Mutational analysis of a minibinder against a Bacillus cereus group exonuclease domain-containing protein

The starting design is an 85-residue helical minibinder that rests its first two helices against an exonuclease domain-containing protein from the Bacillus cereus group. All structures and changes in binding described here are computed predictions, not measurements.

Target sequence: MDRDQFVLLDTETIGLTLTDQIIEISVIDLNGNILLNSLVKPTINIPAEAASIHGITNAMVHDAPSWKAIYKELREVTVGKTLLIYNDEYDIGMIENTCIANKIEFKNLRILNPNVL

Starting design: MKELVENQYEIVKTLISAMEKNPGDKRLVRRLMRLAEDIVYDLEEEFEEYKAKNAGTSGSDDEEEDEEMAKLIAAMMKLIEKYKQ

Backbone model:
């Protein structure tokens, strides 16, 4: 595995449905350095039940960056790289949904699930 | 199977390194630990299924390779347990 070509991606979402949005995202290089780690302000309220599970409340995301700002940064830190995502179908779907909710065009990302290498 | 175990070992080491570099970010540490645990526990289950499918076909090369994989999985478990303490 060429360490320079890959970054790891992980997200947290409001809930588990296909219409939920990303509220936290991290991108880590294969040397353990954090390239992106941020809360994300969603376009809807976080239900109390969801917050009880993942610990992210509406107060926590009130002043967090918008997905527009975060998606721009995500694109910048992943230029020329393949994103390693263990839960790839779910996380890609959430990126798409969060783009739709924020009226942002989803652009192709190079993805690889390490379990199928 | 061996390539999968070796790749997951590199990823688990990366996750531990990120946690060690950011010990005060408790949300990050919790998420990365959960991912590392999921990787290792899923891999252990897959390895046991692999061994069951290959039972009774063992040569000395197969047993040596299985032992190497078992050692890497055990090493990942030790890394996780060490960091949780």
């Amino acid at each position: 595995m060429d360490r320079d070509q890959f970054v790891l991606l992980d997200t947290e979402t409001i809930g588990l449905t296909l219409t939920d949005q990303i509220i936290e995202i991290s991108v880590i290089d294969l040397n353990g350095n954090i390239l992106l780690n941020s809360l994300v302000k969603p376009t809807i309220n976080i239900p109390a039940e969801a917050a009880s599970i993942h610990g992210i409340t509406n107060a926590m995301v009130h002043d967090a960056p918008s997905w527009k700002a975060i998606y721009k940064e995500l694109r910048e830190v992943t230029v020329g790289k393949t994103l390693l995502i263990y839960n790839d179908e779910y996380d890609i779907g959430m990126i798409e949904n969060t783009c739709i909710a924020n009226k942002i065009e989803f652009k192709n990302l190079r993805i690889l699930n390490p379990n199928v290498l | 199977m061996k390539e999968l175990v070796e790749n997951q070992y590199e990823i688990v080491k990366t996750l531990i390194s990120a946690m060690e570099k950011n010990p005060g970010d408790k949300r990050l540490v919790r998420r990365l630990m959960r991912l590392a645990e999921d990787i290792v526990y899923d891999l252990e289950e897959e390895f046991e299924e692999y061994k069951a499918k290959n039972a009774g076909t063992s040569g000395s090369d197969d047993e040596e390779e299985d032992e190497e994989m078992a050692k890497l999985i055990a090493a990942m478990m030790k890394l996780i347990e060490k960091y949780k303490q």

On binder helix 1, Ile11, Thr14, Leu15 and Ala18 cover a largely hydrophobic target surface that includes Leu8, Ile28, Leu30 and Tyr86, while the binder's Glu10 pairs with target Arg3. Helix 2 extends the packing and presents Arg27, Arg31 and Arg34 to an acidic patch formed by target Asp10, Glu12 and Glu24. Mutations always refer to the binder, and each mutant is compared with its parent, the best design up to that point.

1. D42N replaces a helix 2 aspartate that has no stable contact with the target. According to the structural model, the mutation increases binding, and this mutant becomes the parent. Asn42 makes no stable contact either, so contacts do not explain the gain. Removing a negative charge may ease longer-range repulsion from the acidic target.

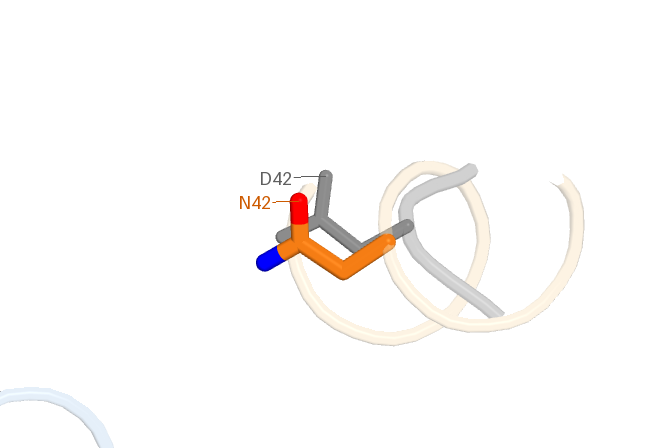
D42N, with the old side chain gray and the new one orange; target residues, blue in close-ups, are too distant to appear here. Dashes in these pictures mark polar contacts in a single prediction; the text counts only contacts that most of the models share.

2. N7D/E46A alters Asn7, which lies against target Met1 and Leu117, and Glu46, which has no regular partner on the target. Predicted binding is flat, and the parent is kept. Asp7 retains the same neighbors, as its similar shape would suggest, while the binder's Gln8 shifts a hydrogen bond from target Asn115 to the backbone of target Pro114.

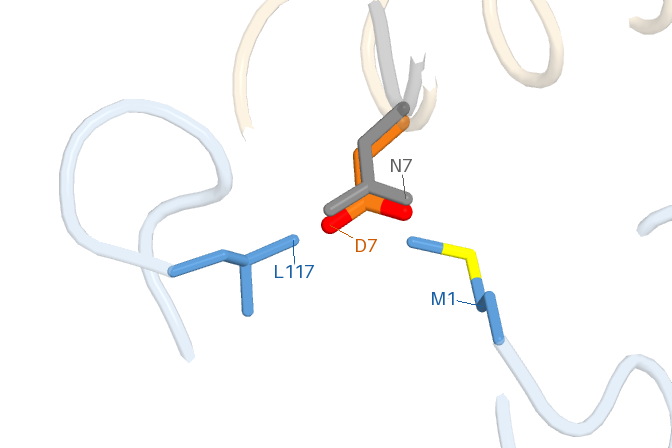
N7D beside target Met1 and Leu117.

3. Q8S/R30A/L35M changes Gln8, hydrogen-bonded to target Tyr86 and Asn115; Arg30, unengaged in this parent; and Leu35, which like Gln8 packs against target Tyr86. Incorporating these mutations is expected to reduce affinity, and they are dropped. Ser8 keeps only the bond to Tyr86, and Met35 moves to target Leu8 and Asp10. Poorer packing around the tyrosine may be responsible, although no mutation is isolated.

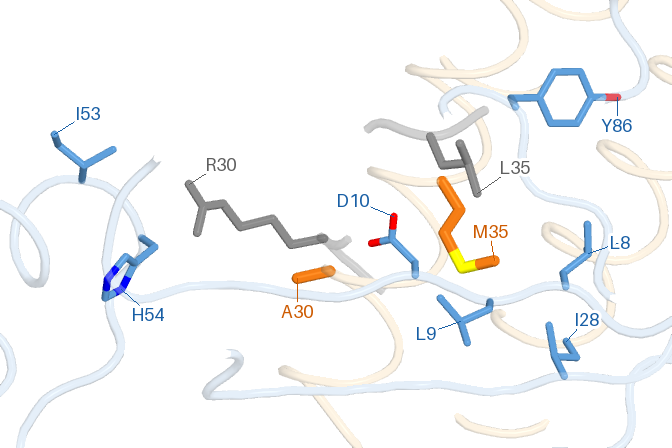
L35M and R30A, with target residues including Leu8, Asp10, His54 and Tyr86.

4. L28M/L32F replaces leucines that touch target Ile34 and Ile28, respectively. If the pair is introduced, the computed verdict for binding is no change, so the parent stands. Met28 still meets target Ile34, and Phe32 spans target Ser26 and Ile28. The binder's Arg31 loses its hydrogen bond to the target Asp10 backbone, which may offset the added packing.

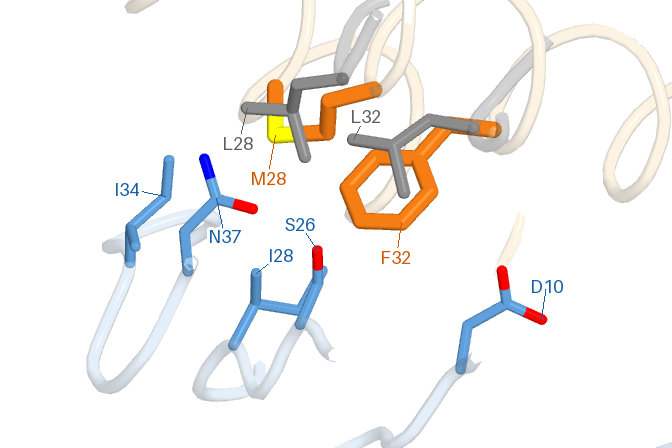
L28M/L32F with target Asp10, Ser26, Ile28, Ile34 and Asn37.

5. T14I/R27M/R30Y affects Thr14, which touches target Leu30 and bonds to its backbone; Arg27, which pairs with target Glu24 and lies on target Ile56; and the unengaged Arg30. In the structural model, binding decreases, and the mutant is set aside. Ile14 keeps only the packing, Met27 rests on target Ile56 and Met60, and Tyr30 finds no partner. A plausible cause is that methionine cannot replace the salt bridge to Glu24, though the other mutations may contribute.

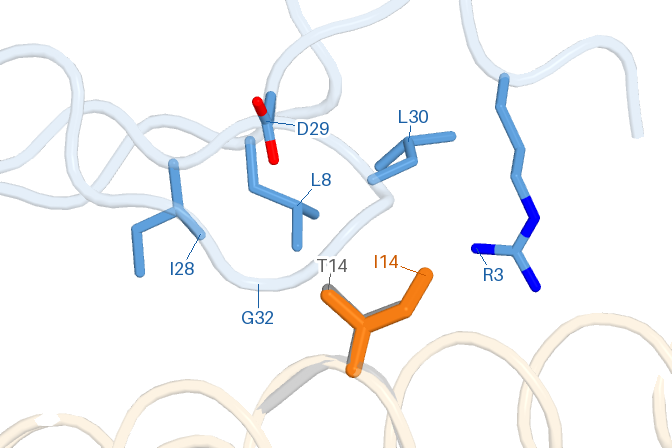
T14I among target Arg3, Leu8, Ile28, Asp29, Leu30 and Gly32.

6. N22K/L28I/L35I changes loop residue Asn22, which grazes target Ile34; Leu28, which packs against it; and Leu35, on target Tyr86. The prediction is that binding stays level, and the parent is retained. Lys22 packs against target Ile34, the new Ile28 also reaches target Asn37, and Ile35 adds target Asp10. The binder's Arg31 gains a salt bridge to target Glu12 but releases target Ser26, suggesting an exchange of roughly equivalent contacts.

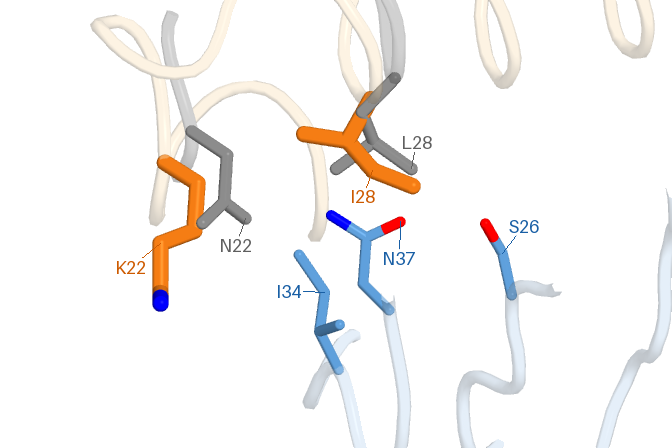
L28I and N22K with target Ser26, Ile34 and Asn37.

7. E10D/S17Q/N22L shortens Glu10, the partner of target Arg3, and replaces Ser17, which skims target Asn31 and Gly32, and Asn22, at the edge of target Ile34. Incorporating the set is not expected to alter affinity, and it is not adopted. The binder's Asp10 preserves the salt bridge, Gln17 remains marginal, and Leu22 settles on target Ile34, apparently to little effect.

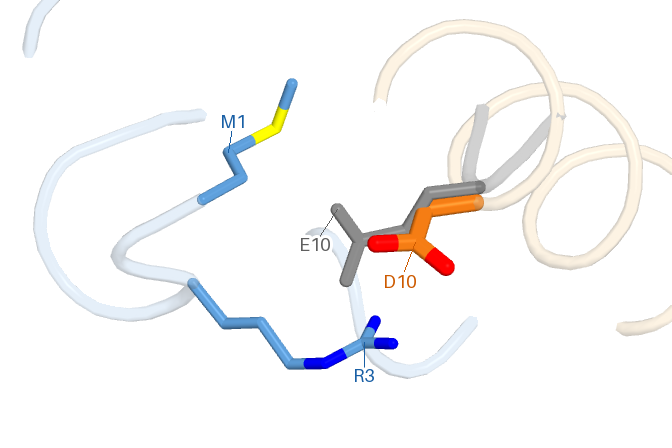
E10D near target Met1 and Arg3.

8. D25E/L28P/R30K alters loop residue Asp25, hydrogen-bonded to target Asn37; Leu28, on target Ile34; and the unengaged Arg30. With these introduced, the predicted verdict is a large impairment of binding, and the parent stays. Glu25 loses the hydrogen bond, although Pro28 touches target Ile34 and Asn37. Proline restricts the backbone and lacks an amide hydrogen, so it may distort the start of helix 2, but its effect cannot be separated from the others.

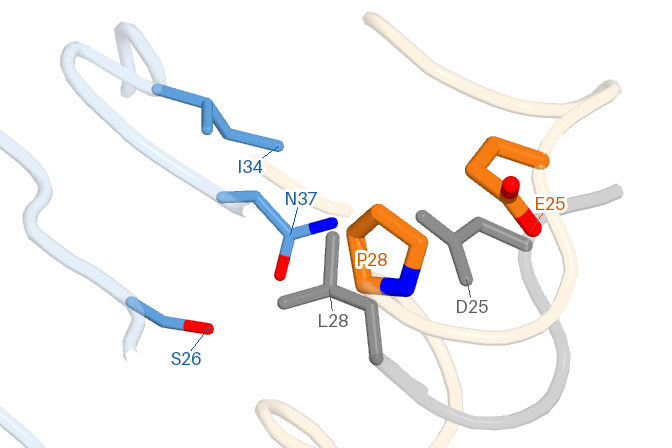
L28P and D25E with target Ser26, Ile34 and Asn37.

9. T14A/L32F replaces Thr14, which packs and hydrogen-bonds at target Leu30, and Leu32, which touches target Ile28. According to the structural model, binding increases, and both mutations are carried forward. Ala14 stays on Leu30 without the hydrogen bond, and Phe32 covers target Ser26 and Ile28. Binder Ile11 now reaches target Leu84, and binder Ser17 bonds to the target Asn31 backbone. The smaller alanine may let helix 1 seat more closely. L32F brings no gain in mutant 4, but neither mutation is tested alone.

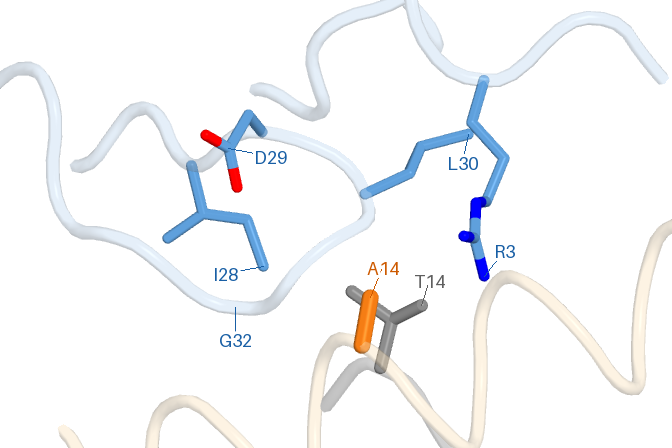
T14A among target Arg3, Ile28, Asp29, Leu30 and Gly32.

10. E10Q neutralizes the glutamate that forms a salt bridge with target Arg3. The computed call is that binding is flat, and the parent keeps Glu10. Gln10 lies against target Met1 and hydrogen-bonds to its backbone, which may compensate for the missing ion pair.

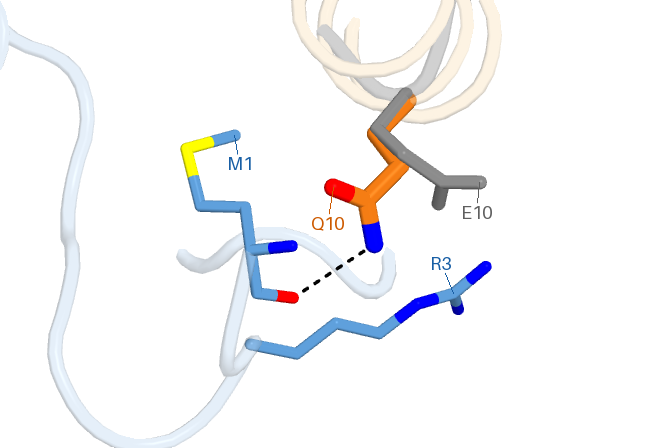
E10Q near target Met1 and Arg3.

11. Q8N/K21R/I39A changes Gln8, bonded to target Tyr86 and Asn115; Lys21, bonded to target Asn33 and the Asn31 backbone; and Ile39, against target Tyr86. Incorporating them is predicted to boost affinity, giving a new parent. Asn8 bonds to target Tyr86 and the Pro114 backbone, while Arg21 and Ala39 keep their predecessors' partners. The binder's Asn42 now packs against and hydrogen-bonds to target Asn115. Shorter side chains around the tyrosine may permit a closer approach, but the credit belongs to the set.

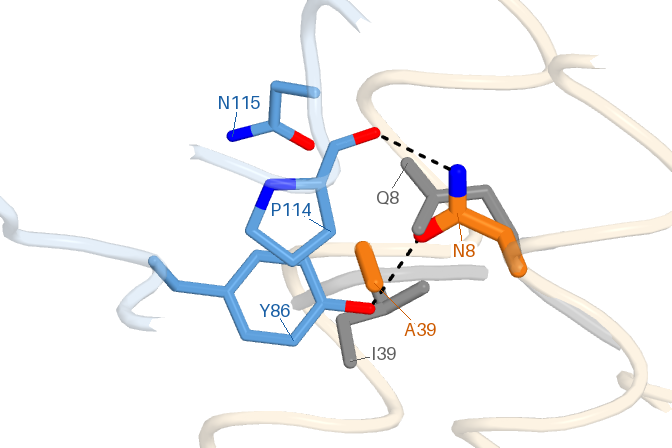
Q8N and I39A with target Tyr86, Pro114 and Asn115.

12. N7D/S17I replaces Asn7, beside target Met1 and Leu117, and Ser17, now bonded to the target Asn31 backbone. If both are introduced, the modelled verdict is no change in binding, and neither is kept. Asp7 holds the same contacts, and Ile17 leans on target Gly32, perhaps making up for the hydrogen bond it cannot form.

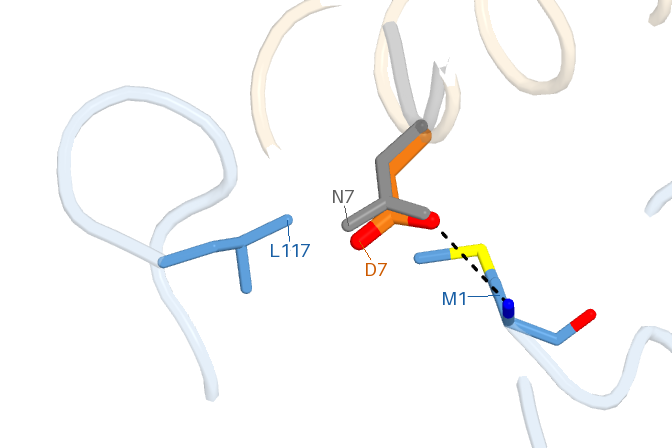
N7D with target Met1 and Leu117.

13. E63K reverses the charge of a helix 3 residue that has no persistent contact with the target. The structural model shows binding unaffected, so the parent is unchanged. Lys63 likewise has no partner and is probably too remote for its charge to matter.

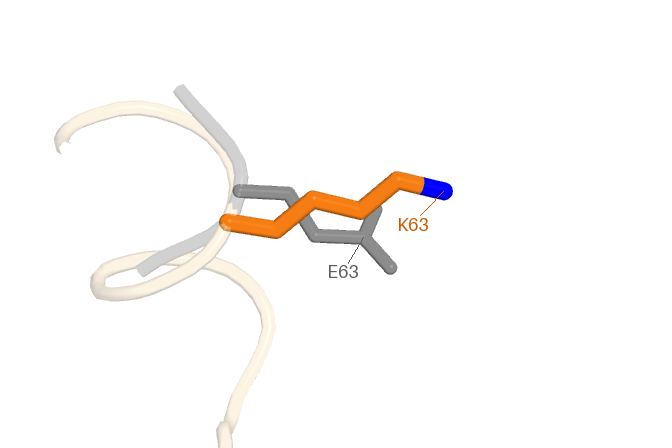
E63K, with no target residue near enough to be drawn.

14. N7D alone places a negative charge where Asn7 meets target Met1 and Leu117. Predicted binding is flat, and Asn7 remains. Asp7 packs against the same residues, which suggests, in agreement with mutants 2 and 12, that this site accepts an amide or an acid of this size equally well.

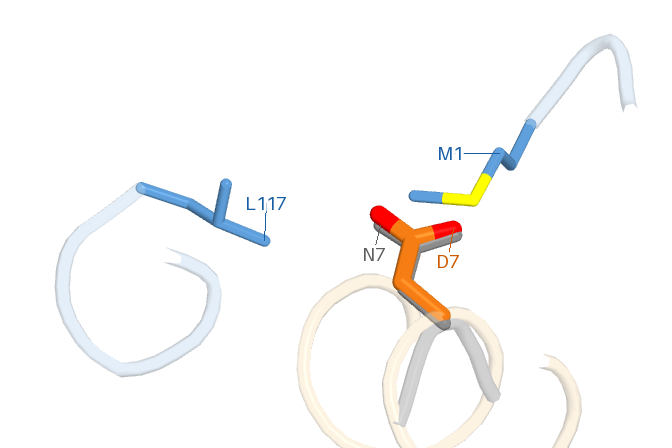
The single mutation N7D beside target Met1 and Leu117.

15. S17L/L35Q replaces Ser17, bonded to the target Asn31 backbone, and Leu35, which rests on target Asp10 and Tyr86. Incorporating the pair is expected to reduce affinity, and it is discarded. Leu17 only brushes target Asn31 and Gly32, while Gln35 stays on the tyrosine and hydrogen-bonds to target Asp10. That bond may not repay the cost of removing water from a polar amide. Leu17 could also contribute, since it gives up a hydrogen bond without gaining firm packing.

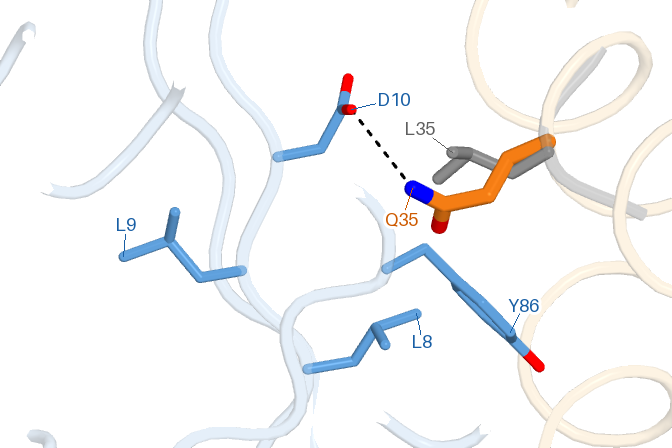
L35Q with target Leu8, Leu9, Asp10 and Tyr86.

16. N7D/E10Q/E45R changes Asn7, on target Met1 and Leu117; Glu10, paired with target Arg3; and Glu45, an unengaged helix 2 residue. With all three introduced, the computed verdict for binding is no change, and the parent holds. Asp7 touches only target Met1, Gln10 bonds to that residue's backbone, and Arg45 stays free. Binder Lys13 now sits near the like-charged target Arg3, apparently without a net penalty.

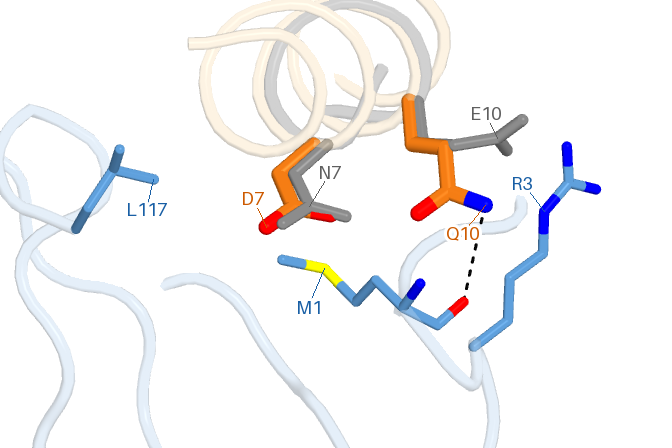
N7D and E10Q with target Met1, Arg3 and Leu117.

17. R27E/L35F replaces Arg27, which pairs with target Glu24 and lies along target Ile56 and Met60, and Leu35, on target Asp10 and Tyr86. According to the structural model, binding decreases sharply, and the mutant is rejected. Glu27 has no lasting contact, Phe35 adds target Leu8, and binder Asn42 parts from target Asn115. An acid facing the acidic patch is probably repelled, which fits the loss of arginine in mutant 5, although the bulkier Phe35 may also disturb the fit.

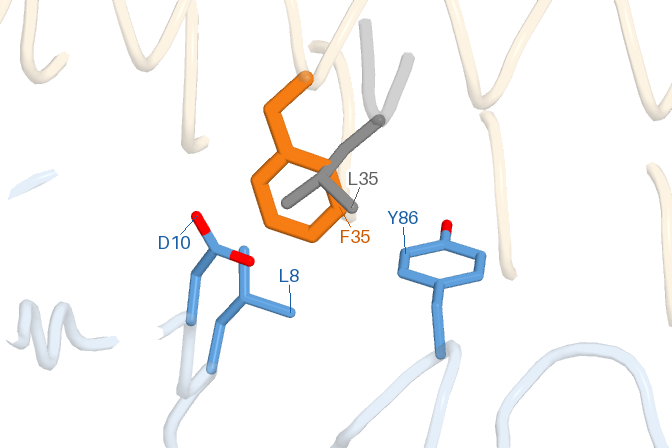
L35F with target Leu8, Asp10 and Tyr86.

18. S17I alone replaces the serine that hydrogen-bonds to the target Asn31 backbone. The predicted call is that binding is flat, and the parent is retained. Ile17 packs against target Gly32, and binder Arg21 gains a hydrogen bond to that glycine's backbone. As in mutant 12, the exchange appears even.

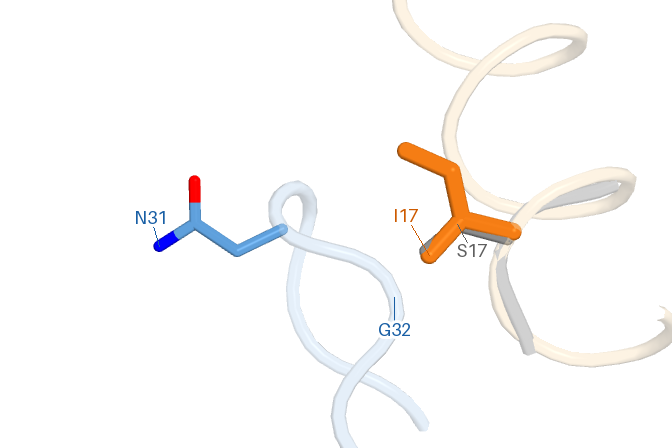
S17I beside target Asn31 and Gly32.

The best design overall is mutant 11, which carries Q8N/T14A/K21R/L32F/I39A/D42N relative to the start. It is predicted to bind far better than the starting design, and its interface is modelled with confidence.

Final design: MKELVENNYEIVKALISAMERNPGDKRLVRRFMRLAEDAVYNLEEEFEEYKAKNAGTSGSDDEEEDEEMAKLIAAMMKLIEKYKQ

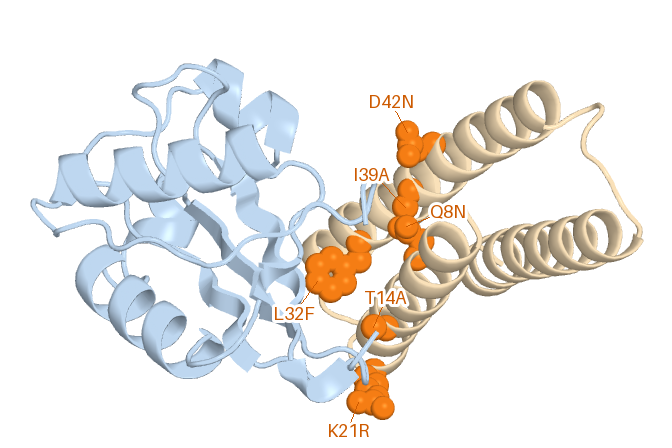
The final complex, with the target pale blue, the binder pale orange and the side chains that differ from the start as orange spheres.

The predictions favor a binder that meets the target's acidic patch with arginine: Arg27 against target Glu24, and Arg31, which is never varied, against target Asp10 and Glu24. Alongside, they favor hydrophobic cover of target Leu8, Ile28, Leu30, Leu84 and Tyr86, supplied by binder Ile11, Ala14, Leu15, Ala18, Phe32, Leu35 and Ala39. Alanines at 14 and 39 each belong to a favorable combination, and position 35 appears to suit a branched aliphatic residue, leucine or isoleucine.

Polar side chains complete the modelled interface. Binder Asn8 and Asn42 engage target Tyr86, Pro114 and Asn115, while binder Arg21 and Asp25 engage target Asn31, Asn33 and Asn37. Only at position 42, where an amide replaces an acid, is a predicted gain traced to a single mutation. Binder positions 7, 10 and 22 tolerate the substitutions tried.

The predictions argue against losing the positive charge at binder position 27, placing proline at 28 while lengthening Asp25, and putting methionine, glutamine or phenylalanine at 35. Each of these cautions is an inference from mutants that carry several mutations.